How can a binder grip a site where acidic glutamates lie among aromatic and aliphatic side chains? Burying a carboxylate costs it its water, while covering a nonpolar patch demands a close fit. Here a nanobody faces that problem on a DUF2958 domain-containing protein.

Target: MQLITDEIRRQLPPLYTTENTSDPVAWVKYFTPDSSWTWYAAEFDGQDTFFGLVQGLEEELGYFSLAELQQARGPSGLPIERDLHFQPTPLSQLRQRIRT

Starting nanobody: DVQLVESGGGLVQPGGSLRLSCAYSGSTYRIFRVDWYRQAPGKERELVAGIAKKLSMFADSTNYADSVKGRFTISRDSAKNTVYLQMNSLKPEDTAVYYCNAVMFRNSGEYDYWGQGTQVTVSS

Modelled complex:
Amino acid sequence: MQLITDEIRRQLPPLYTTENTSDPVAWVKYFTPDSSWTWYAAEFDGQDTFFGLVQGLEEELGYFSLAELQQARGPSGLPIERDLHFQPTPLSQLRQRIRT
Amino acid sequence: DVQLVESGGGLVQPGGSLRLSCAYSGSTYRIFRVDWYRQAPGKERELVAGIAKKLSMFADSTNYADSVKGRFTISRDSAKNTVYLQMNSLKPEDTAVYYCNAVMFRNSGEYDYWGQGTQVTVSS
């Protein structure tokens, strides 16, 4: 499946758009169908770089790469998928604060 | 409004090891890269090692100055907002003040923030 479409490019604001926003909105969710990794994108530079919330080994905000998501495979060799039913959601409603 | 605090410097004999820490605080989630630099007396500040976050299933991107490859290792702990520089097989020429530098993009451009430095002395 394509991780990025023309509609998604139009929906995602450019990088840094939410730098002064207390609770940015995630517009797109990517996930591993064979593990527990999730990426919520709030910004996109139109080419490769997202900013958003990532829930993997730990939960953190930061930048992630479209090309890396397209190359990644989970433990069973499955590619990353886009959640087609995801509705735009503020990041505060998606966070799971995991502390070690 | 980002603050960086280096620690872990000190006096060590040649062949010894030290681990430097760079703890960052404040509005840190837009930091995409942290670098270690060093400056010996009378010399220019030089890049030692750098790490860029990979928030994917791939390992973080790292790079090293040729003079430290194989001896120094940069790593990060995202839960602690800390970057480490493990320095092994230390030599007298590694004597310097070590600085961490965090790089952040803002809408107005690229900004970097510096710590105050930590002294590393390798004495024969």

All structures and outcomes here are model-based predictions, untested by experiment. Numbering is sequential along each chain. Each step makes substitutions in the current lead, initially the starting nanobody, and they carry forward only when the variant takes the lead.

## Step 1: Arg30 and Ser56

Problem: Do R30T and S56T compromise predicted binding?

Solution: Yes, severely, and no reliable pose emerges. In the lead, CDR1's Arg30 forms a salt bridge with target Glu43, hydrogen-bonds to Thr18 and lies against Glu19 and Phe51. CDR2's Ser56 hydrogen-bonds to target Glu68. Threonine lacks arginine's reach and charge and is bulkier than serine, so either change could matter.

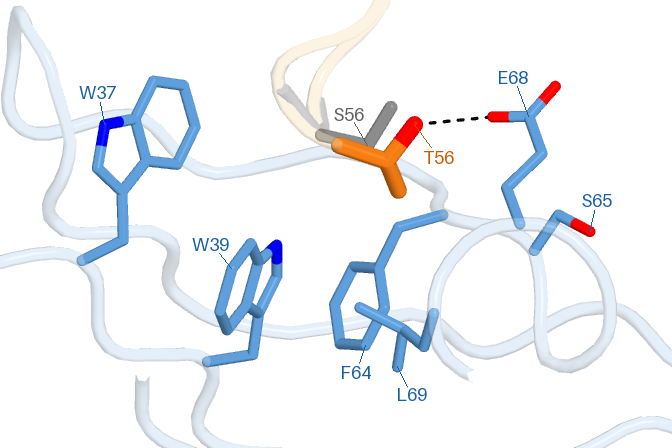
S56T near target Trp39 and Glu68, with the old side chain gray, the new one orange and target residues blue. Throughout, dashed lines are the polar contacts of just the one model drawn; the text goes by what most predictions agree on, which may be fewer bonds.

## Step 2: Tyr29 and Lys53

Problem: What do Y29K and K53D do to predicted affinity?

Solution: They lower it sharply, leaving the pose uncertain. CDR1's Tyr29 rests on target Phe51 and Leu61, while CDR2's Lys53 grazes Glu60 and Leu61. The variant probably puts charge against a nonpolar patch and an acid beside another acid.

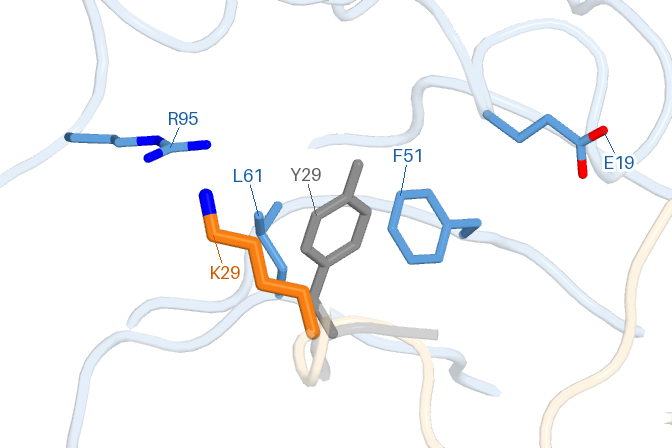
Y29K, overlaid on the earlier pose, near target Phe51 and Leu61.

## Step 3: Leu55 and Ser56

Problem: Is the L55H/S56D variant expected to bind worse?

Solution: Yes, worse, with no dependable pose. CDR2's Leu55 covers target Val54, Glu60, Gly62 and Tyr63. Polar histidine may suit that surface poorly, and Asp56 could repel serine's partner, target Glu68.

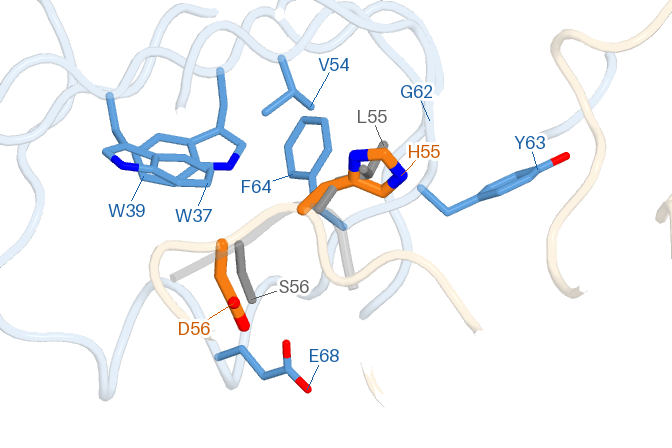
L55H and S56D near target Val54, Tyr63 and Glu68.

## Step 4: Lys53 and Phe105

Problem: Do K53R and F105R compromise predicted binding?

Solution: No, they strengthen it greatly, and this variant takes the lead. Where lysine only grazed, Arg53 forms a salt bridge with target Glu60 and hydrogen-bonds to Leu61's backbone. CDR3's Arg105 keeps phenylalanine's contact with target Tyr16 and adds a backbone hydrogen bond to Tyr63. Arginine's broad, charged tip plausibly suits this acidic site, though neither substitution is isolated.

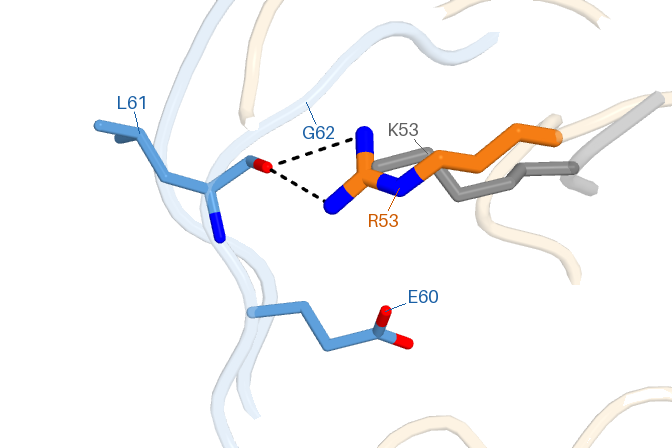
K53R beside target Glu60 and Leu61.

## Step 5: Arg30 and Leu55

Problem: What do R30N and L55F do to predicted affinity?

Solution: It falls steeply, and the pose is unresolved. Neutral asparagine cannot reproduce the salt bridge to target Glu43, and phenylalanine may be too large for leucine's place over target Val54 and Gly62.

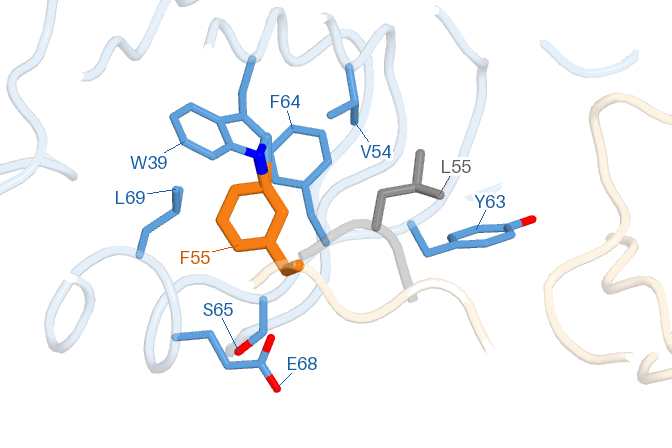
L55F near target Trp39, Val54 and Tyr63.

## Step 6: Tyr29 and Arg30

Problem: Is the Y29I/R30H variant expected to bind worse?

Solution: Yes, far worse, without a trustworthy pose. Isoleucine remains nonpolar beside target Phe51 and Leu61, though its branching may fit badly. Histidine, short and mostly uncharged, probably cannot replace arginine at target Glu43.

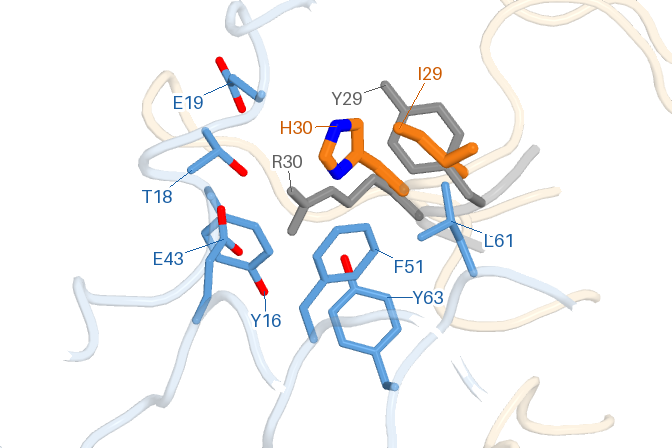
Y29I and R30H near target Thr18, Glu43 and Phe51.

## Step 7: Ser56 and Asn107

Problem: Do S56G and N107K compromise predicted binding?

Solution: No, they strengthen it, giving a new lead. Gly56 gives up the hydrogen bond to target Glu68, while the binder's Phe58 gains contact with target Trp39 and Leu69, perhaps because glycine lets the loop resettle. CDR3's Lys107 keeps asparagine's packing on target Tyr16 and backbone hydrogen bond to Glu19, adding a complementary charge.

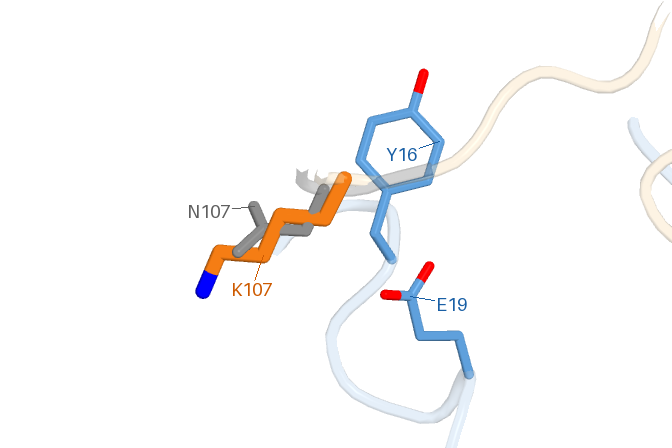
N107K beside target Tyr16 and Glu19.

## Step 8: Lys54 and Arg106

Problem: What do K54N and R106Y do to predicted affinity?

Solution: They lower it greatly. CDR2's salt bridge from Lys54 to target Glu68 becomes a neutral hydrogen bond, and the binder's Phe58 leaves target Trp39 and Leu69. Tyr106 meets target Glu19, which arginine only brushed, but this apparently cannot offset the losses, including positive charge.

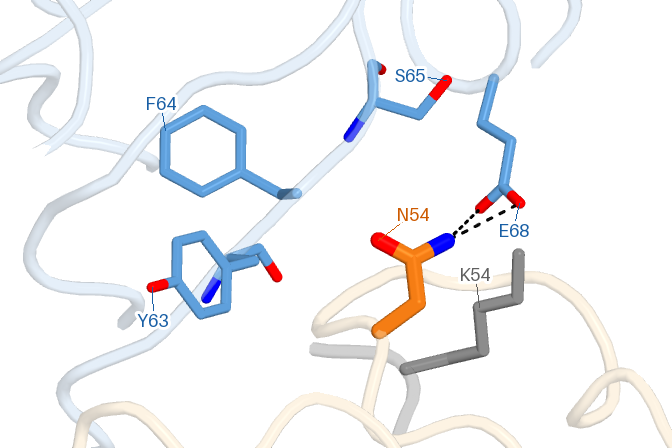
K54N near target Ser65 and Glu68.

## Step 9: Tyr29 and Arg105

Problem: Is the Y29S/R105F variant expected to bind worse?

Solution: No, about equally, so the lead stands. Ser29 still touches target Phe51 and Leu61, and Phe105 retains the Tyr16 contact and backbone bond to Tyr63. Neither tyrosine's ring nor this arginine's charge appears essential.

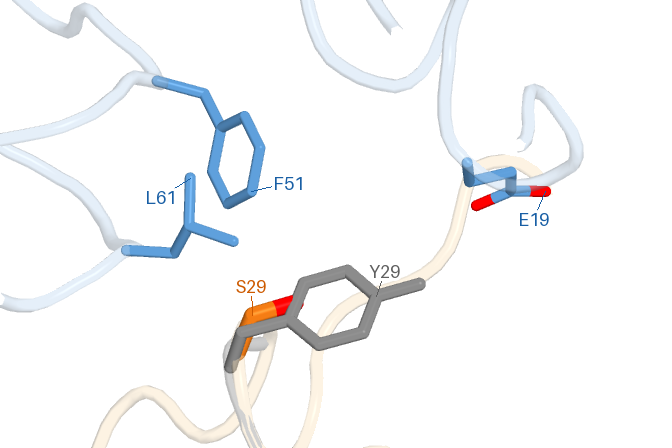
Y29S beside target Phe51 and Leu61.

## Step 10: Met57 and Arg106

Problem: Do M57I and R106K compromise predicted binding?

Solution: No, it stays about level, and the lead is unchanged. In CDR2, isoleucine covers target Trp37 and Trp39 as methionine does. Lys106 moves against target Glu19. Both substitutions preserve chemical character, which may explain the tolerance.

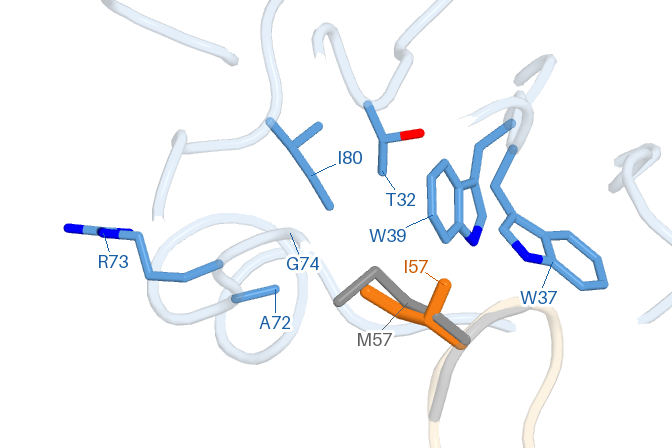
M57I beside target Trp37 and Trp39.

## Step 11: Leu55 and Arg105

Problem: What do L55F and R105W do to predicted affinity?

Solution: It drops sharply, with no convincing pose. Position 105 has already accepted an aromatic ring beside target Tyr16, so suspicion falls again on Phe55 crowding the target's strand, although tryptophan could also be too large.

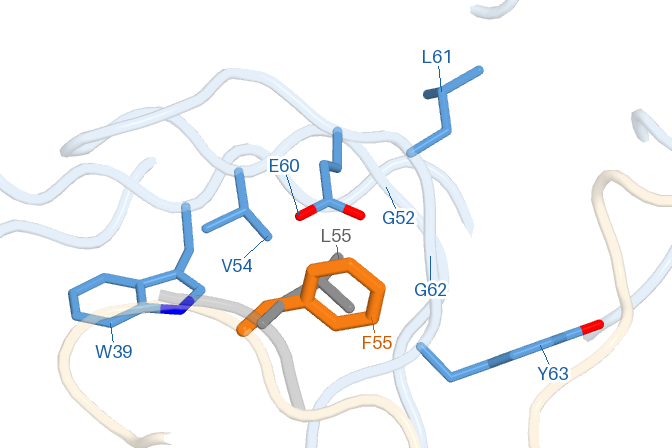
L55F near target Val54, Glu60 and Gly62.

## Step 12: Tyr29 and Tyr111

Problem: Is the Y29S/Y111H variant expected to bind worse?

Solution: No, better, and it becomes the current lead. Ser29 maintains contact with target Phe51 and Leu61, while CDR3's position 111 has no consistent target contact before or after. The contacts do not explain the gain.

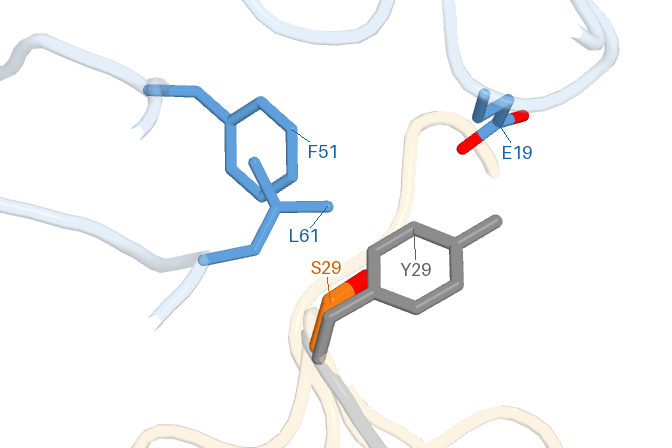
Y29S near target Glu19, Phe51 and Leu61.

## Step 13: Met57 and Lys107

Problem: Do M57I and K107E compromise predicted binding?

Solution: Yes, severely. Ile57 keeps the target tryptophans but loses Ala72. Glu107 stays on target Tyr16, yet trades the backbone bond to Glu19 for a close approach of like charges. Since M57I was tolerated earlier, repulsion is the likelier cause.

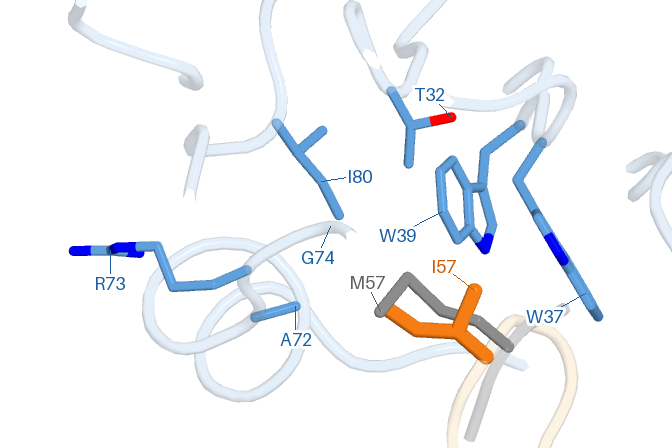
M57I near target Trp37, Trp39 and Ala72.

## Step 14: Ser29 and Leu55

Problem: What do S29F and L55S do to predicted affinity?

Solution: They reduce it greatly, and the pose becomes uncertain. Phe29 resembles the original tyrosine, so the stronger suspect is Ser55, probably too small and polar to cover target Val54 and Gly62.

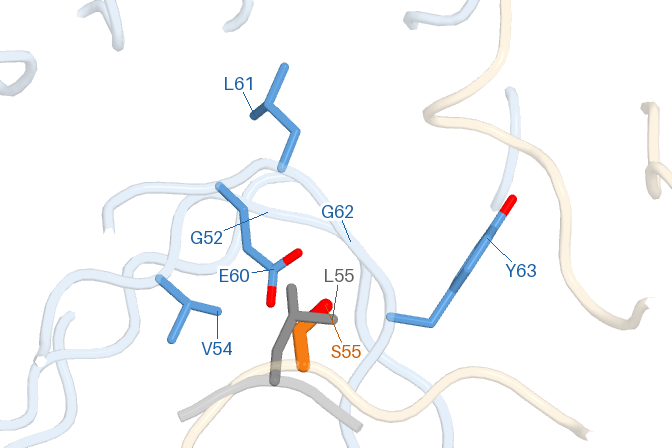
L55S near target Val54, Glu60 and Gly62.

## Step 15: Ser29 and Gly56

Problem: Is the S29I/G56L variant expected to bind worse?

Solution: Yes, much worse, with no reliable pose. Gly56 just skims target Trp37, Trp39 and Val54, and leucine may crowd or stiffen the loop there. Ile29, replacing serine beside target Phe51, could also contribute.

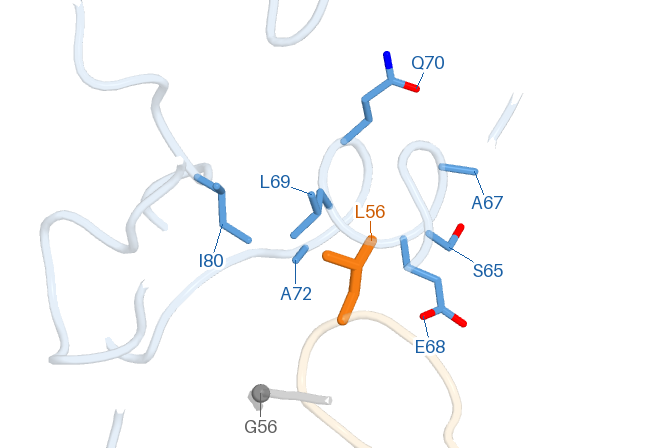
G56L, overlaid on the earlier pose, near target Glu68, Leu69 and Ala72.

## Step 16: Phe58 and Arg105

Problem: Do F58L and R105T compromise predicted binding?

Solution: Yes, heavily. Phe58 spans target Trp39, Glu68, Leu69 and Ala72, whereas leucine keeps only Glu68. Thr105 loses target Tyr16 and Tyr63 and merely brushes Leu61. Both replacements seem too small for these surfaces.

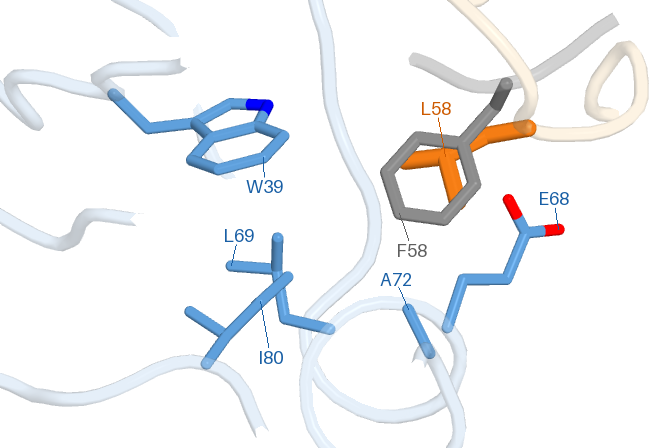
F58L near target Trp39, Glu68 and Leu69.

## Step 17: Phe32 and Leu55

Problem: What do F32Y and L55K do to predicted affinity?

Solution: They lower it steeply. CDR1's Tyr32 settles on target Tyr63, which phenylalanine only grazed. Lys55, however, abandons target Val54, Glu60 and Gly62 for Tyr63 and Phe64, and the binder's Phe58 loses Trp39 and Leu69. A charge at leucine's position probably displaces CDR2.

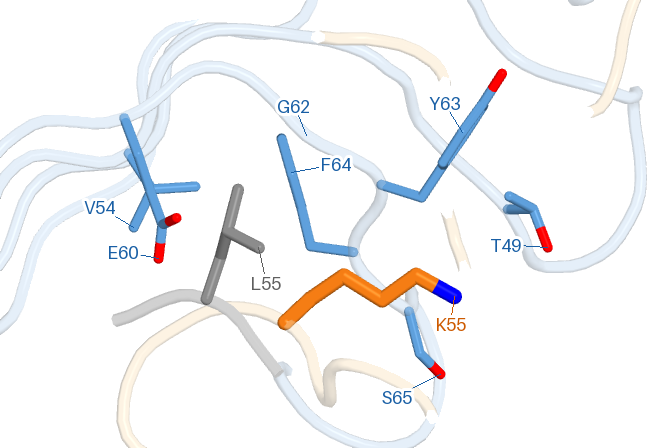
L55K near target Val54, Tyr63 and Phe64.

## What the predictions favor

The best design comes from step 12 and carries Y29S, K53R, S56G, F105R, N107K and Y111H. It is predicted to bind far better than the start, with a confidently modelled interface.

Final nanobody: DVQLVESGGGLVQPGGSLRLSCAYSGSTSRIFRVDWYRQAPGKERELVAGIARKLGMFADSTNYADSVKGRFTISRDSAKNTVYLQMNSLKPEDTAVYYCNAVMRRKSGEHDYWGQGTQVTVSS

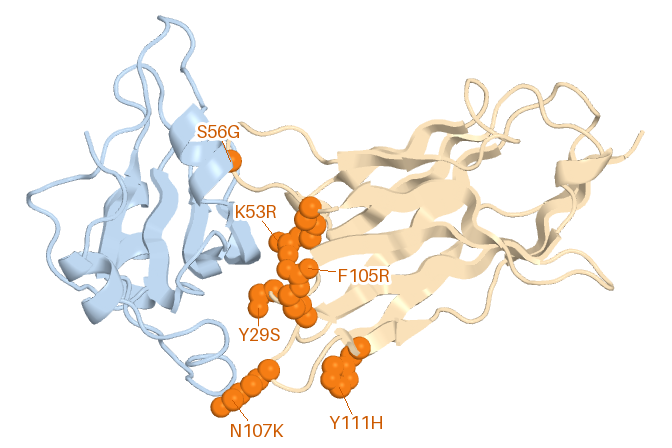
The final complex, with the target pale blue, the binder pale orange and substituted side chains as orange spheres.

Because substitutions come in pairs, individual preferences remain inferences. The predictions favor long, positive binder side chains facing the target's glutamates: Arg30 at Glu43, Arg53 and framework Arg76 at Glu60, Lys54 at Glu68, and Lys107 near Glu19.

They also favor fitted nonpolar packing in CDR2: Leu55 over target Val54 and Gly62, methionine or isoleucine at 57 on the tryptophans, and Phe58 against Trp39 and Leu69, with a tiny glycine at 56. Binder position 105 accepts arginine or phenylalanine against target Tyr16, and serine suffices at 29.

The predictions disfavor acids near the target's glutamates, replacing Arg30 or Leu55, neutralizing Lys54, enlarging position 56, and shrinking positions 58 and 105.